# Changes to a minibinder against an Opitutaceae YhcH/YjgK/YiaL family protein

A phenylalanine, set in a loop between a tyrosine and a glycine, marks the site studied on this YhcH/YjgK/YiaL family protein from Opitutaceae. The binder has 68 residues and faces the site with two helices. All structures and effects on binding are computed estimates, and none has been measured.

Target: MIHGNLDTISDLNYFGLGEHFKIAFRYLHELRKSRAHVCGKTSILGDKVWVNGISKNGCPKTGEMEFEYHKRYADVHWCMAGEEIIAWNPNADGMTPSGAFETSKDCGMLRGAVSNVVHLKGDCFVILFPGEPHAPLIGEGLITKVCVKVEMDAQ

Starting binder: SEERRRRIRELRIAIRNDRIFIAYLQRQYRLAALGPGGIAEAERRYGRRIRRLKRAVREYQREIARLQ

Modelled complex:
């Protein structure tokens, strides 16, 4: 998991992560300037980089929650308005699968305890790599956010 | 100077982020090494990338030392 700020991230940070992340952060920088409304799924670079825009009231944090994880894409989460809490774990150890992994959606579900959280407010972002379970959209009010999906393979 | 301090902060963030990504790639290397292609496949897919990132981290650390 990488937690950072769009105000201070630079080209030096993109060199290590690769070209698809560079494209993702260029998109986020432009969105930060434009404040455009993003609703639903939009391609940025074919199926390699794409974005999902969400606007929803947050849900409460509970002692156990449903977590999602991915195998193909990393997530870059940015809460554009409101405050979002994302519960996350470094791996699936001690977690219980809630069904089969859905390859067509690049998504699996796990149930487990909430041990780690990250707060997204203002220009803060988080990168979650494949295999890092997370439960987003925790909060007490309206959350307007984007999740940029970045393909990890062959980078 | 403020410019020097800004550069040092930028380098420290890059080191931290590169180390996190190295850890992820090392996990992928281990998974590939246990798979059908063994260590040869793991090395082919991830070996050079891991080595380049480790070299970049060392270069950033040397630059910080020069700026301090």
């Amino acid at each position: 998991m990488i937690h950072g700020n769009l105000d201070t991230i630079s080209d030096l940070n993109y060199f290590g992560l690769g070209e698809h992340f560079k494209i993702a952060f260029r998109y986020l920088h432009e969105l930060r300037k434009s404040r455009a409304h993003v609703c639903g799924k939009t391609s940025i670079l074919g199926d390699k980089v794409w974005v999902n825009g969400i606007s929803k009231n947050g849900c409460p944090k509970t002692g156990e929650m449903e977590f999602e994880y991915h195998k193909r894409y990393a997530d870059v989460h940015w809460c554009m308005a409101g405050e979002e809490i994302i519960a996350w774990n470094p791996n699936a150890d001690g977690m219980t699968p809630s069904g089969a992994f859905e390859t067509s959606k690049d998504c699996g579900m796990l149930r487990g305890a909430v041990s780690n959280v990250v707060h997204l407010k203002g220009d803060c972002f988080v990168i979650l790599f494949p295999g890092e379970p997370h439960a987003p959209l925790i909060g007490e009010g309206l959350i307007t956010k984007v999740c940029v999906k970045v393909e990890m393979d062959a980078q | 100077s403020e410019e020097r301090r800004r550069r040092i902060r930028e380098l420290r963030i890059a080191i931290r982020n590169d180390r996190i990504f190295i850890a992820y790639l090392q996990r992928q290397y281990r998974l590939a090494a246990l798979g059908p292609g063994g260590i040869a496949e793991a090395e082919r897919r991830y070996g050079r990338r891991i080595r380049r990132l480790k070299r970049a981290v060392r270069e950033y650390q040397r630059e910080i030392a020069r700026l301090q």

Initially, binder helix 1 runs past target Leu12, Ile2, Phe129 and Met152, while helix 2 meets target Leu12, Gly16 and Gln155. Each design alters the running best, at first the starting binder, and is compared with it. Changes carry forward only where stated.

## Design 1

E10Q/I13K is predicted to be neutral. In helix 1, Glu10 hydrogen-bonds to target Ser10 and rests against Leu12. Glutamine gives up that bond, while Lys13 gains contact with target Asn13, so loss and gain may cancel.

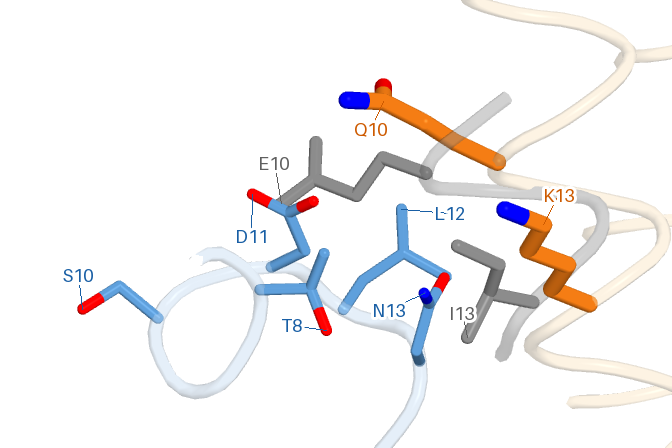
E10Q/I13K near target Ser10, Leu12 and Asn13, with old side chains gray, new ones orange and target residues blue. Dashes in these pictures mark polar contacts in a single prediction; the description keeps to bonds found in a majority of the models.

## Design 2

With D18L/Y60F, predicted affinity is higher. Asp18 in helix 1 only grazes target Gly16, whereas leucine packs against target Phe15. In helix 2, Phe60 keeps the tyrosine's contact with target Leu12 and also reaches Phe15. Together they plausibly give that ring a nonpolar cover, and this becomes the running best.

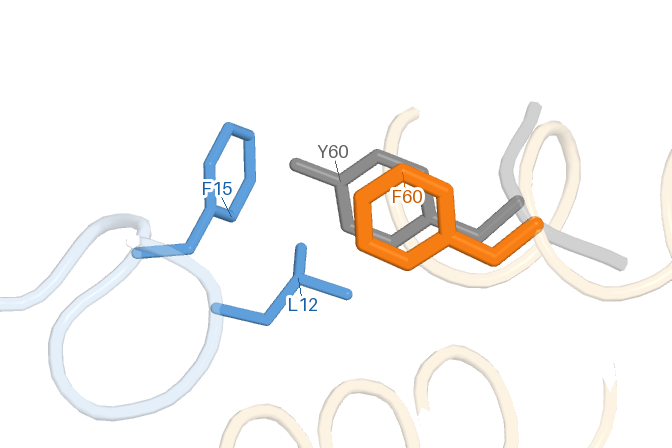
Y60F beside target Leu12 and Phe15.

## Design 3

E10K/F21W is predicted to destabilize the complex strongly. Lys10 loses contact with target Leu12. The binder's Phe21, in helix 1, sits among target Gly16, Leu17, Phe129 and Met152. Tryptophan leaves Gly16 and reaches the target's Ile2 and Phe21, but may be too bulky here despite its wider contacts.

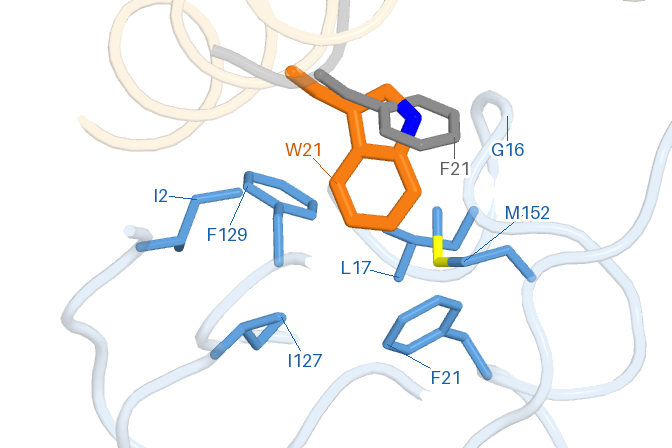
F21W among target Ile2, Leu17, Phe129 and Met152.

## Design 4

Predicted affinity increases with I20V/Y24W. In helix 1, Val20 retains the isoleucine's contacts with target Met1 and Ile2. Trp24, like tyrosine, lies against target Phe129, Pro130 and Met152, but adds a hydrogen bond to the Pro130 backbone. An indole offers both a broad nonpolar face and an NH donor, which may explain the gain. Both changes carry forward.

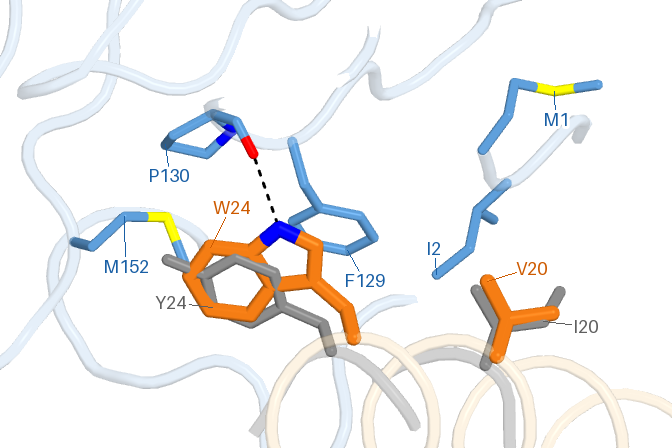
Y24W/I20V with target Met1, Ile2, Phe129, Pro130 and Met152.

## Design 5

E10N/R48E leaves predicted affinity essentially unchanged. Asn10 only brushes target Leu12, against which glutamate had packed, suggesting that this contact matters little. Position 48 in helix 2 has no consistent target contact with either charge.

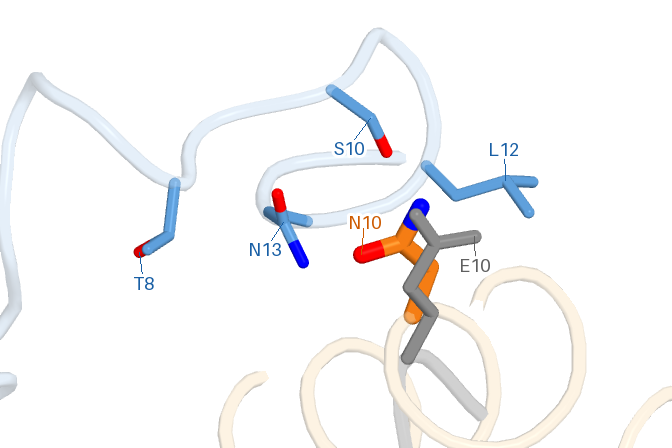
E10N near target Thr8, Ser10 and Leu12.

## Design 6

For L18I/L53W, predicted affinity is much lower. Ile18 loses the leucine's contact with target Phe15. In helix 2, Leu53 rests on target Gly16; tryptophan adds Phe15 and a hydrogen bond to the Gly16 backbone, but the binder's Arg49 loses its own bond there. A large ring may crowd this loop.

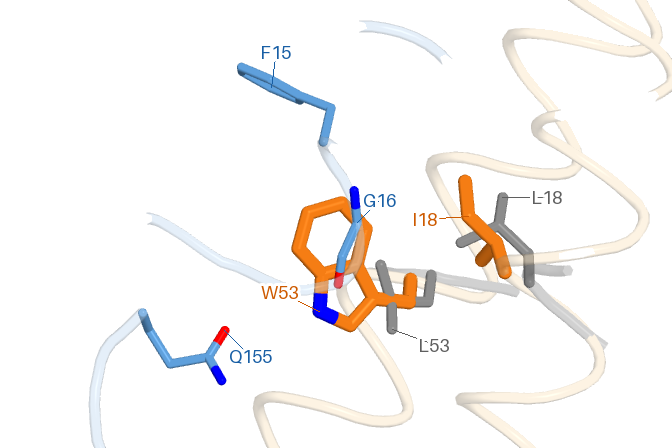
L53W/L18I beside target Phe15 and Gly16.

## Design 7

R49I/L53F is predicted to be strongly deleterious. Arg49 in helix 2 hydrogen-bonds to the backbone of target Gly16, Leu17, Asp153 and Gln155, whereas isoleucine makes no lasting contact. Phe53 reaches target Leu17 as well as Gly16, while the binder's Phe21 loses Gly16. Lost bonds, added bulk or both could be responsible.

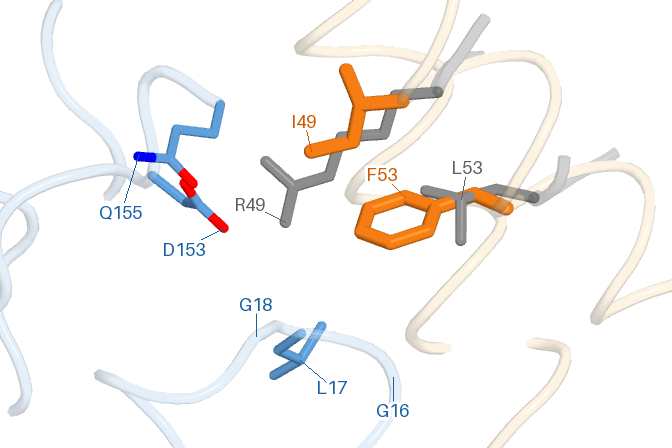
R49I/L53F near target Gly16, Leu17, Asp153 and Gln155.

## Design 8

Predicted affinity decreases with L18Y/L53M. Tyr18 contacts target Gly16 instead of Phe15, and the flexible Met53 only skims the loop on which leucine rested. Leucine's compact branched shape may fit better at either position.

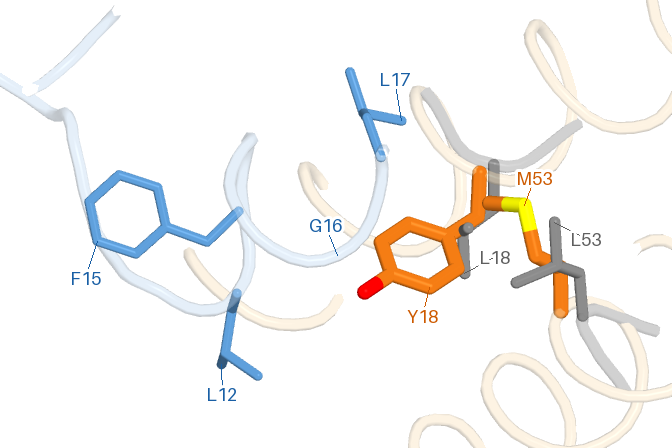
L18Y/L53M with target Phe15, Gly16 and Leu17.

## Design 9

L18D/W24Y is predicted to destabilize the complex markedly. These reversions remove the packing of binder positions 18 and 60 against target Phe15, and the hydrogen bond from position 24 to target Pro130. A new salt bridge from binder Arg45 to target Asp153 apparently cannot compensate.

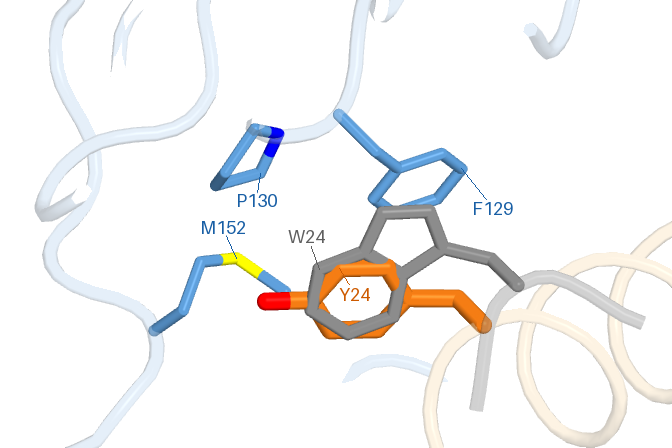
W24Y against target Phe129, Pro130 and Met152.

## Design 10

With F21A/R49M, predicted affinity falls sharply. The binder shifts, and Ala21 keeps only target Phe129 from the phenylalanine's contacts, probably leaving nonpolar surface uncovered. Met49 lies against target Met152 and Asp153 without arginine's backbone bonds.

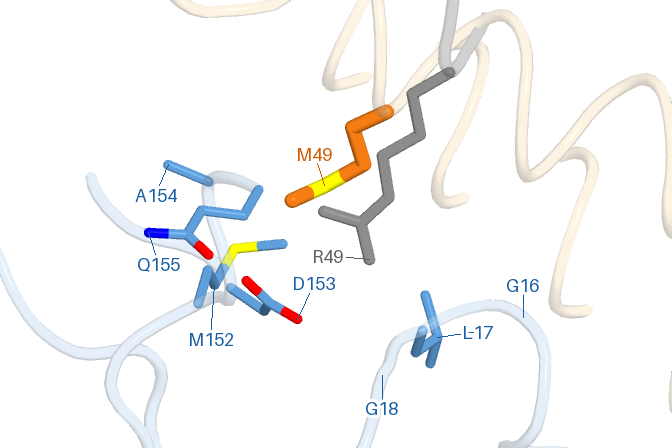
R49M near target Gly16, Met152, Asp153 and Gln155.

## Design 11

R49E/F60I is predicted to be about neutral. Ile60 preserves the phenylalanine's contact with target Phe15. Glu49 loses all of arginine's backbone bonds, so these appear dispensable here, although a new salt bridge from binder Arg27 to target Asp93 may offset the loss.

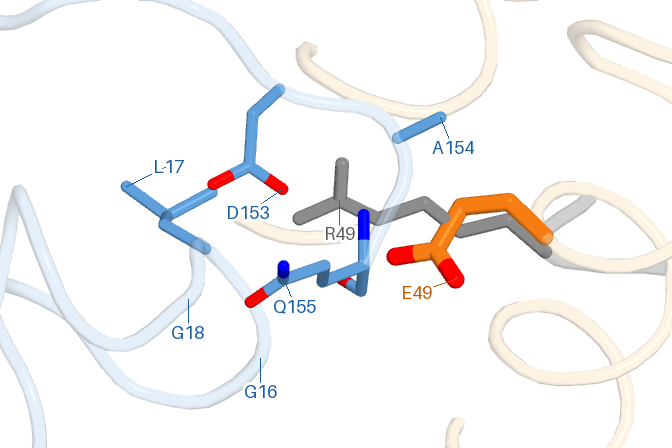
R49E near target Gly16, Leu17, Asp153 and Gln155.

## Design 12

Predicted affinity is far lower for F21Q/R52L. The binder adopts a different pose. Gln21 retains target Phe129 and bonds to the Pro130 backbone, but leaves Gly16, Leu17 and Met152. In helix 2, Leu52 meets target Leu17, whereas arginine only grazed Gln155. A polar amide is probably a poor substitute for the ring at position 21.

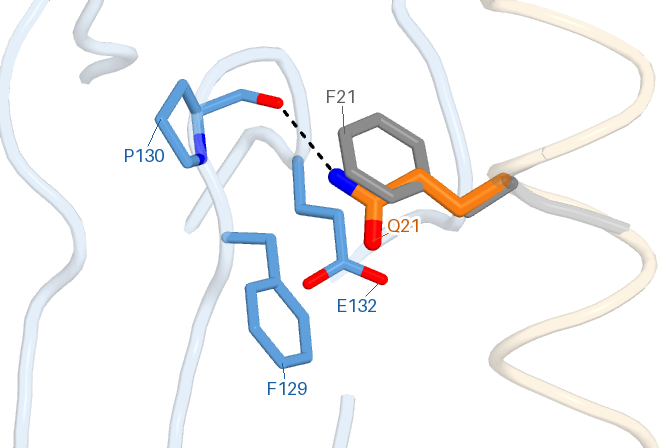
F21Q near target Phe129, Pro130 and Glu132, with the old binder overlaid on the new pose.

## Design 13

F21N/R49Y is predicted to be severely deleterious. No reliable pose emerges, so new contacts cannot be assigned. Since position 49 tolerates glutamate in design 11, losing the binder's Phe21 from its nonpolar patch is the likelier cause.

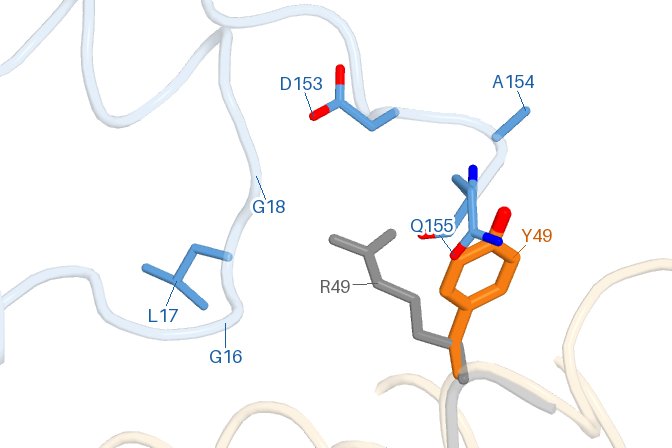
R49Y near target Gly16, Leu17, Asp153 and Gln155, with the variant overlaid on the earlier pose.

## Design 14

E10D/V20I is predicted to stabilize the complex. Asp10 contacts target Asn13 rather than Leu12, and the restored Ile20 covers target Met1 and Ile2 as valine did. Binder Leu11 gains target Leu12, and binder Ile13 and Ala14 gain target Asn13. Helix 1 seems to sit closer, though neither change is isolated. This is the new running best.

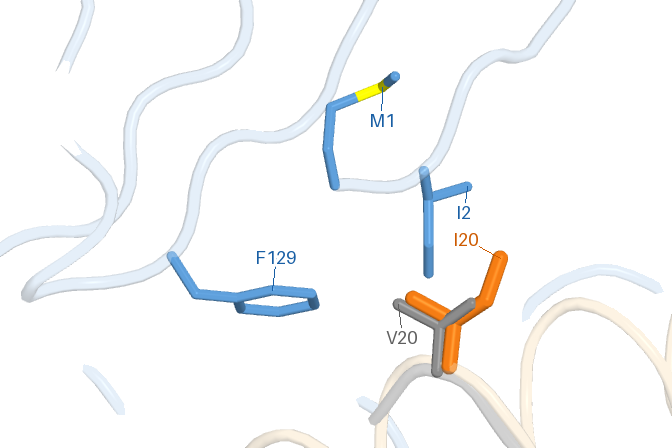
V20I beside target Met1, Ile2 and Phe129.

## Design 15

W24Y/F60L lowers predicted affinity. Tyr24 lacks tryptophan's bond to target Pro130 and its contact with Glu132. Leu60 keeps target Phe15 but loses Leu12, and several helix 1 contacts near Leu12 and Asn13 disappear. Designs 4 and 9 also fit a preference for tryptophan at position 24.

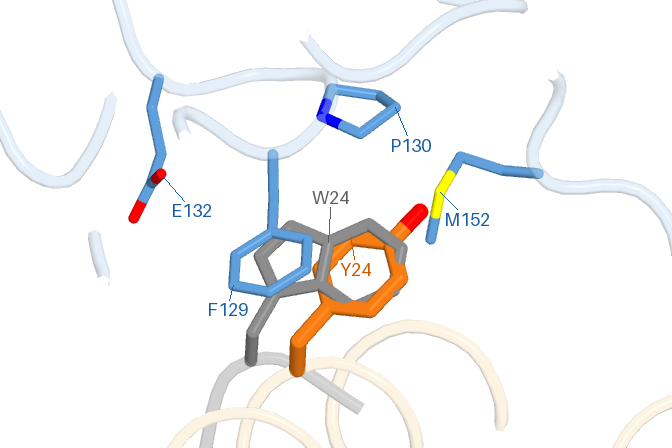
W24Y with target Phe129, Pro130, Glu132 and Met152.

## Design 16

R7L/L11Y has no clear effect on predicted affinity. Early in helix 1, Arg7 hardly reaches target Leu12, and leucine makes no regular contact. Tyr11 packs against Leu12 as leucine did, suggesting that this edge has room for a ring.

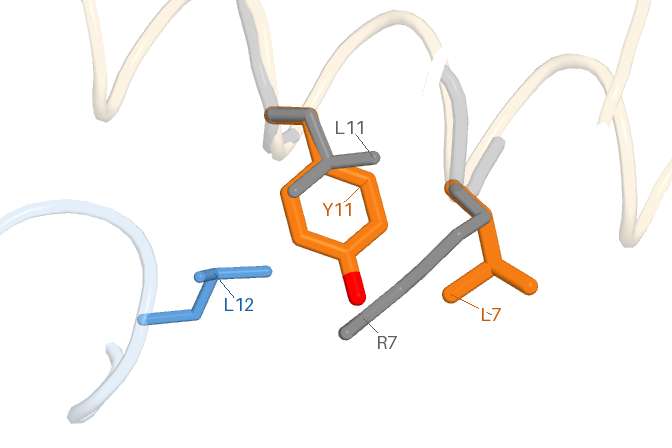
L11Y/R7L near target Leu12.

## Design 17

For N17I/I20Q, predicted affinity is lower. Asn17 in helix 1 touches target Ile2 and Tyr14 and hydrogen-bonds to the Asn13 backbone. Isoleucine packs against target Ile2, Ile9 and Asn13 but cannot supply that bond. The polar Gln20 keeps target Ile2 and loses Met1. Either loss could matter.

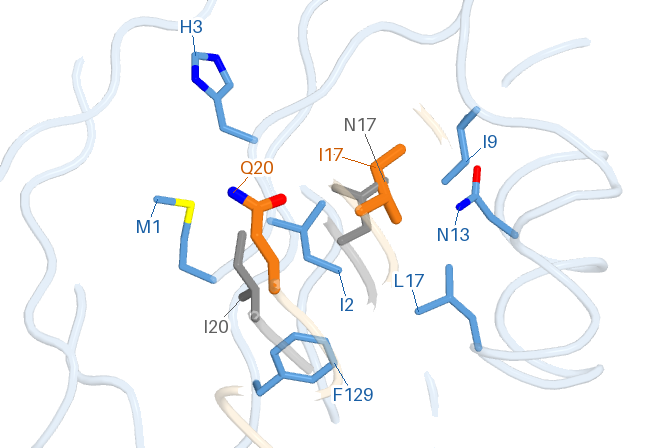
N17I/I20Q among target Met1, Ile2, Ile9 and Asn13.

## Design 18

Predicted affinity decreases steeply with I20F/F21W. Phe20 keeps target Met1 but loses Ile2, and Trp21 contacts target Leu17, Phe129 and Met152 just as phenylalanine did. Binder positions 10, 11 and 13 lose contacts, so the larger rings may push helix 1 away.

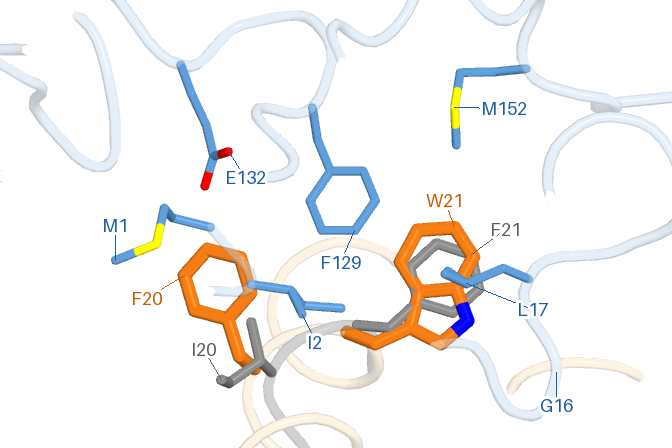
F21W/I20F with target Met1, Ile2, Leu17, Phe129 and Met152.

## Design 19

N17L/A56V is predicted to destabilize the complex greatly. Leu17 of the binder touches target Ile2 and Asn13 but lacks asparagine's backbone bond and Tyr14 contact. In helix 2, Val56 meets target Phe15 as alanine did, while binder Leu18 loses it. An unsatisfied backbone group and crowding around Phe15 are both plausible causes.

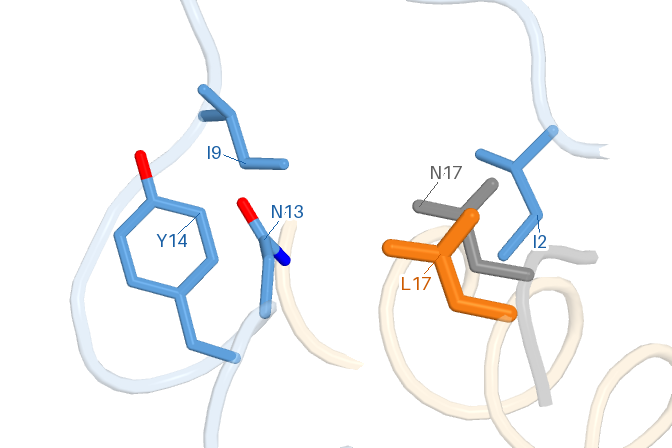
N17L near target Ile2, Asn13 and Tyr14.

## The resulting binder and what the predictions favor

Design 14 is the best overall, with a confidently modelled interface and much higher predicted affinity than the start. Its net changes are E10D/D18L/Y24W/Y60F.

Final binder: SEERRRRIRDLRIAIRNLRIFIAWLQRQYRLAALGPGGIAEAERRYGRRIRRLKRAVREFQREIARLQ

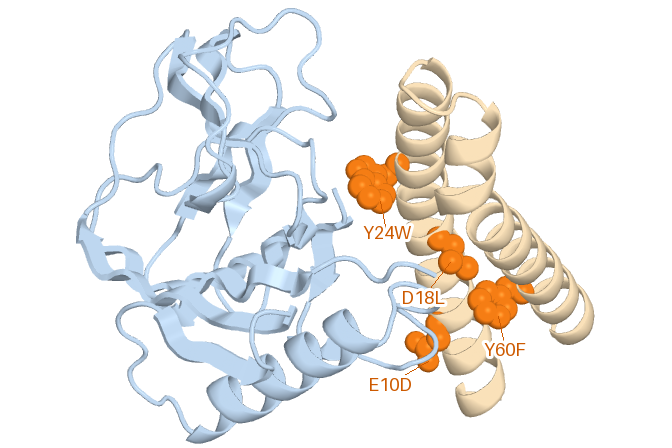
The final complex, with the target pale blue, the binder pale orange and side chains that differ from the start as orange spheres.

Because every design pairs two changes, preferences at single positions are inferences. The predictions favor two closely fitted nonpolar clusters. In one, binder Phe21 covers target Leu17, Phe129 and Met152, beside a Trp24 that bonds to the target's Pro130 backbone. In the other, binder Leu18, a small Ala56 and a nonpolar residue at 60, phenylalanine or isoleucine, surround target Phe15, while binder Leu53 rests on target Gly16.

They also favor asparagine at binder position 17, bonded to the target's Asn13 backbone, and isoleucine or valine at 20 over target Met1 and Ile2. Asp10 accompanies the best fit, but binder positions 7, 10, 11, 13 and 48 tolerate some variation, as does 49 despite its backbone bonds.

The predictions disfavor smaller, larger or polar replacements for binder Phe21, aromatic rings at 20 or 53, aliphatic residues at 17, and giving up Leu18 or Trp24. On this target, they favor side chains sized to their site over added bulk.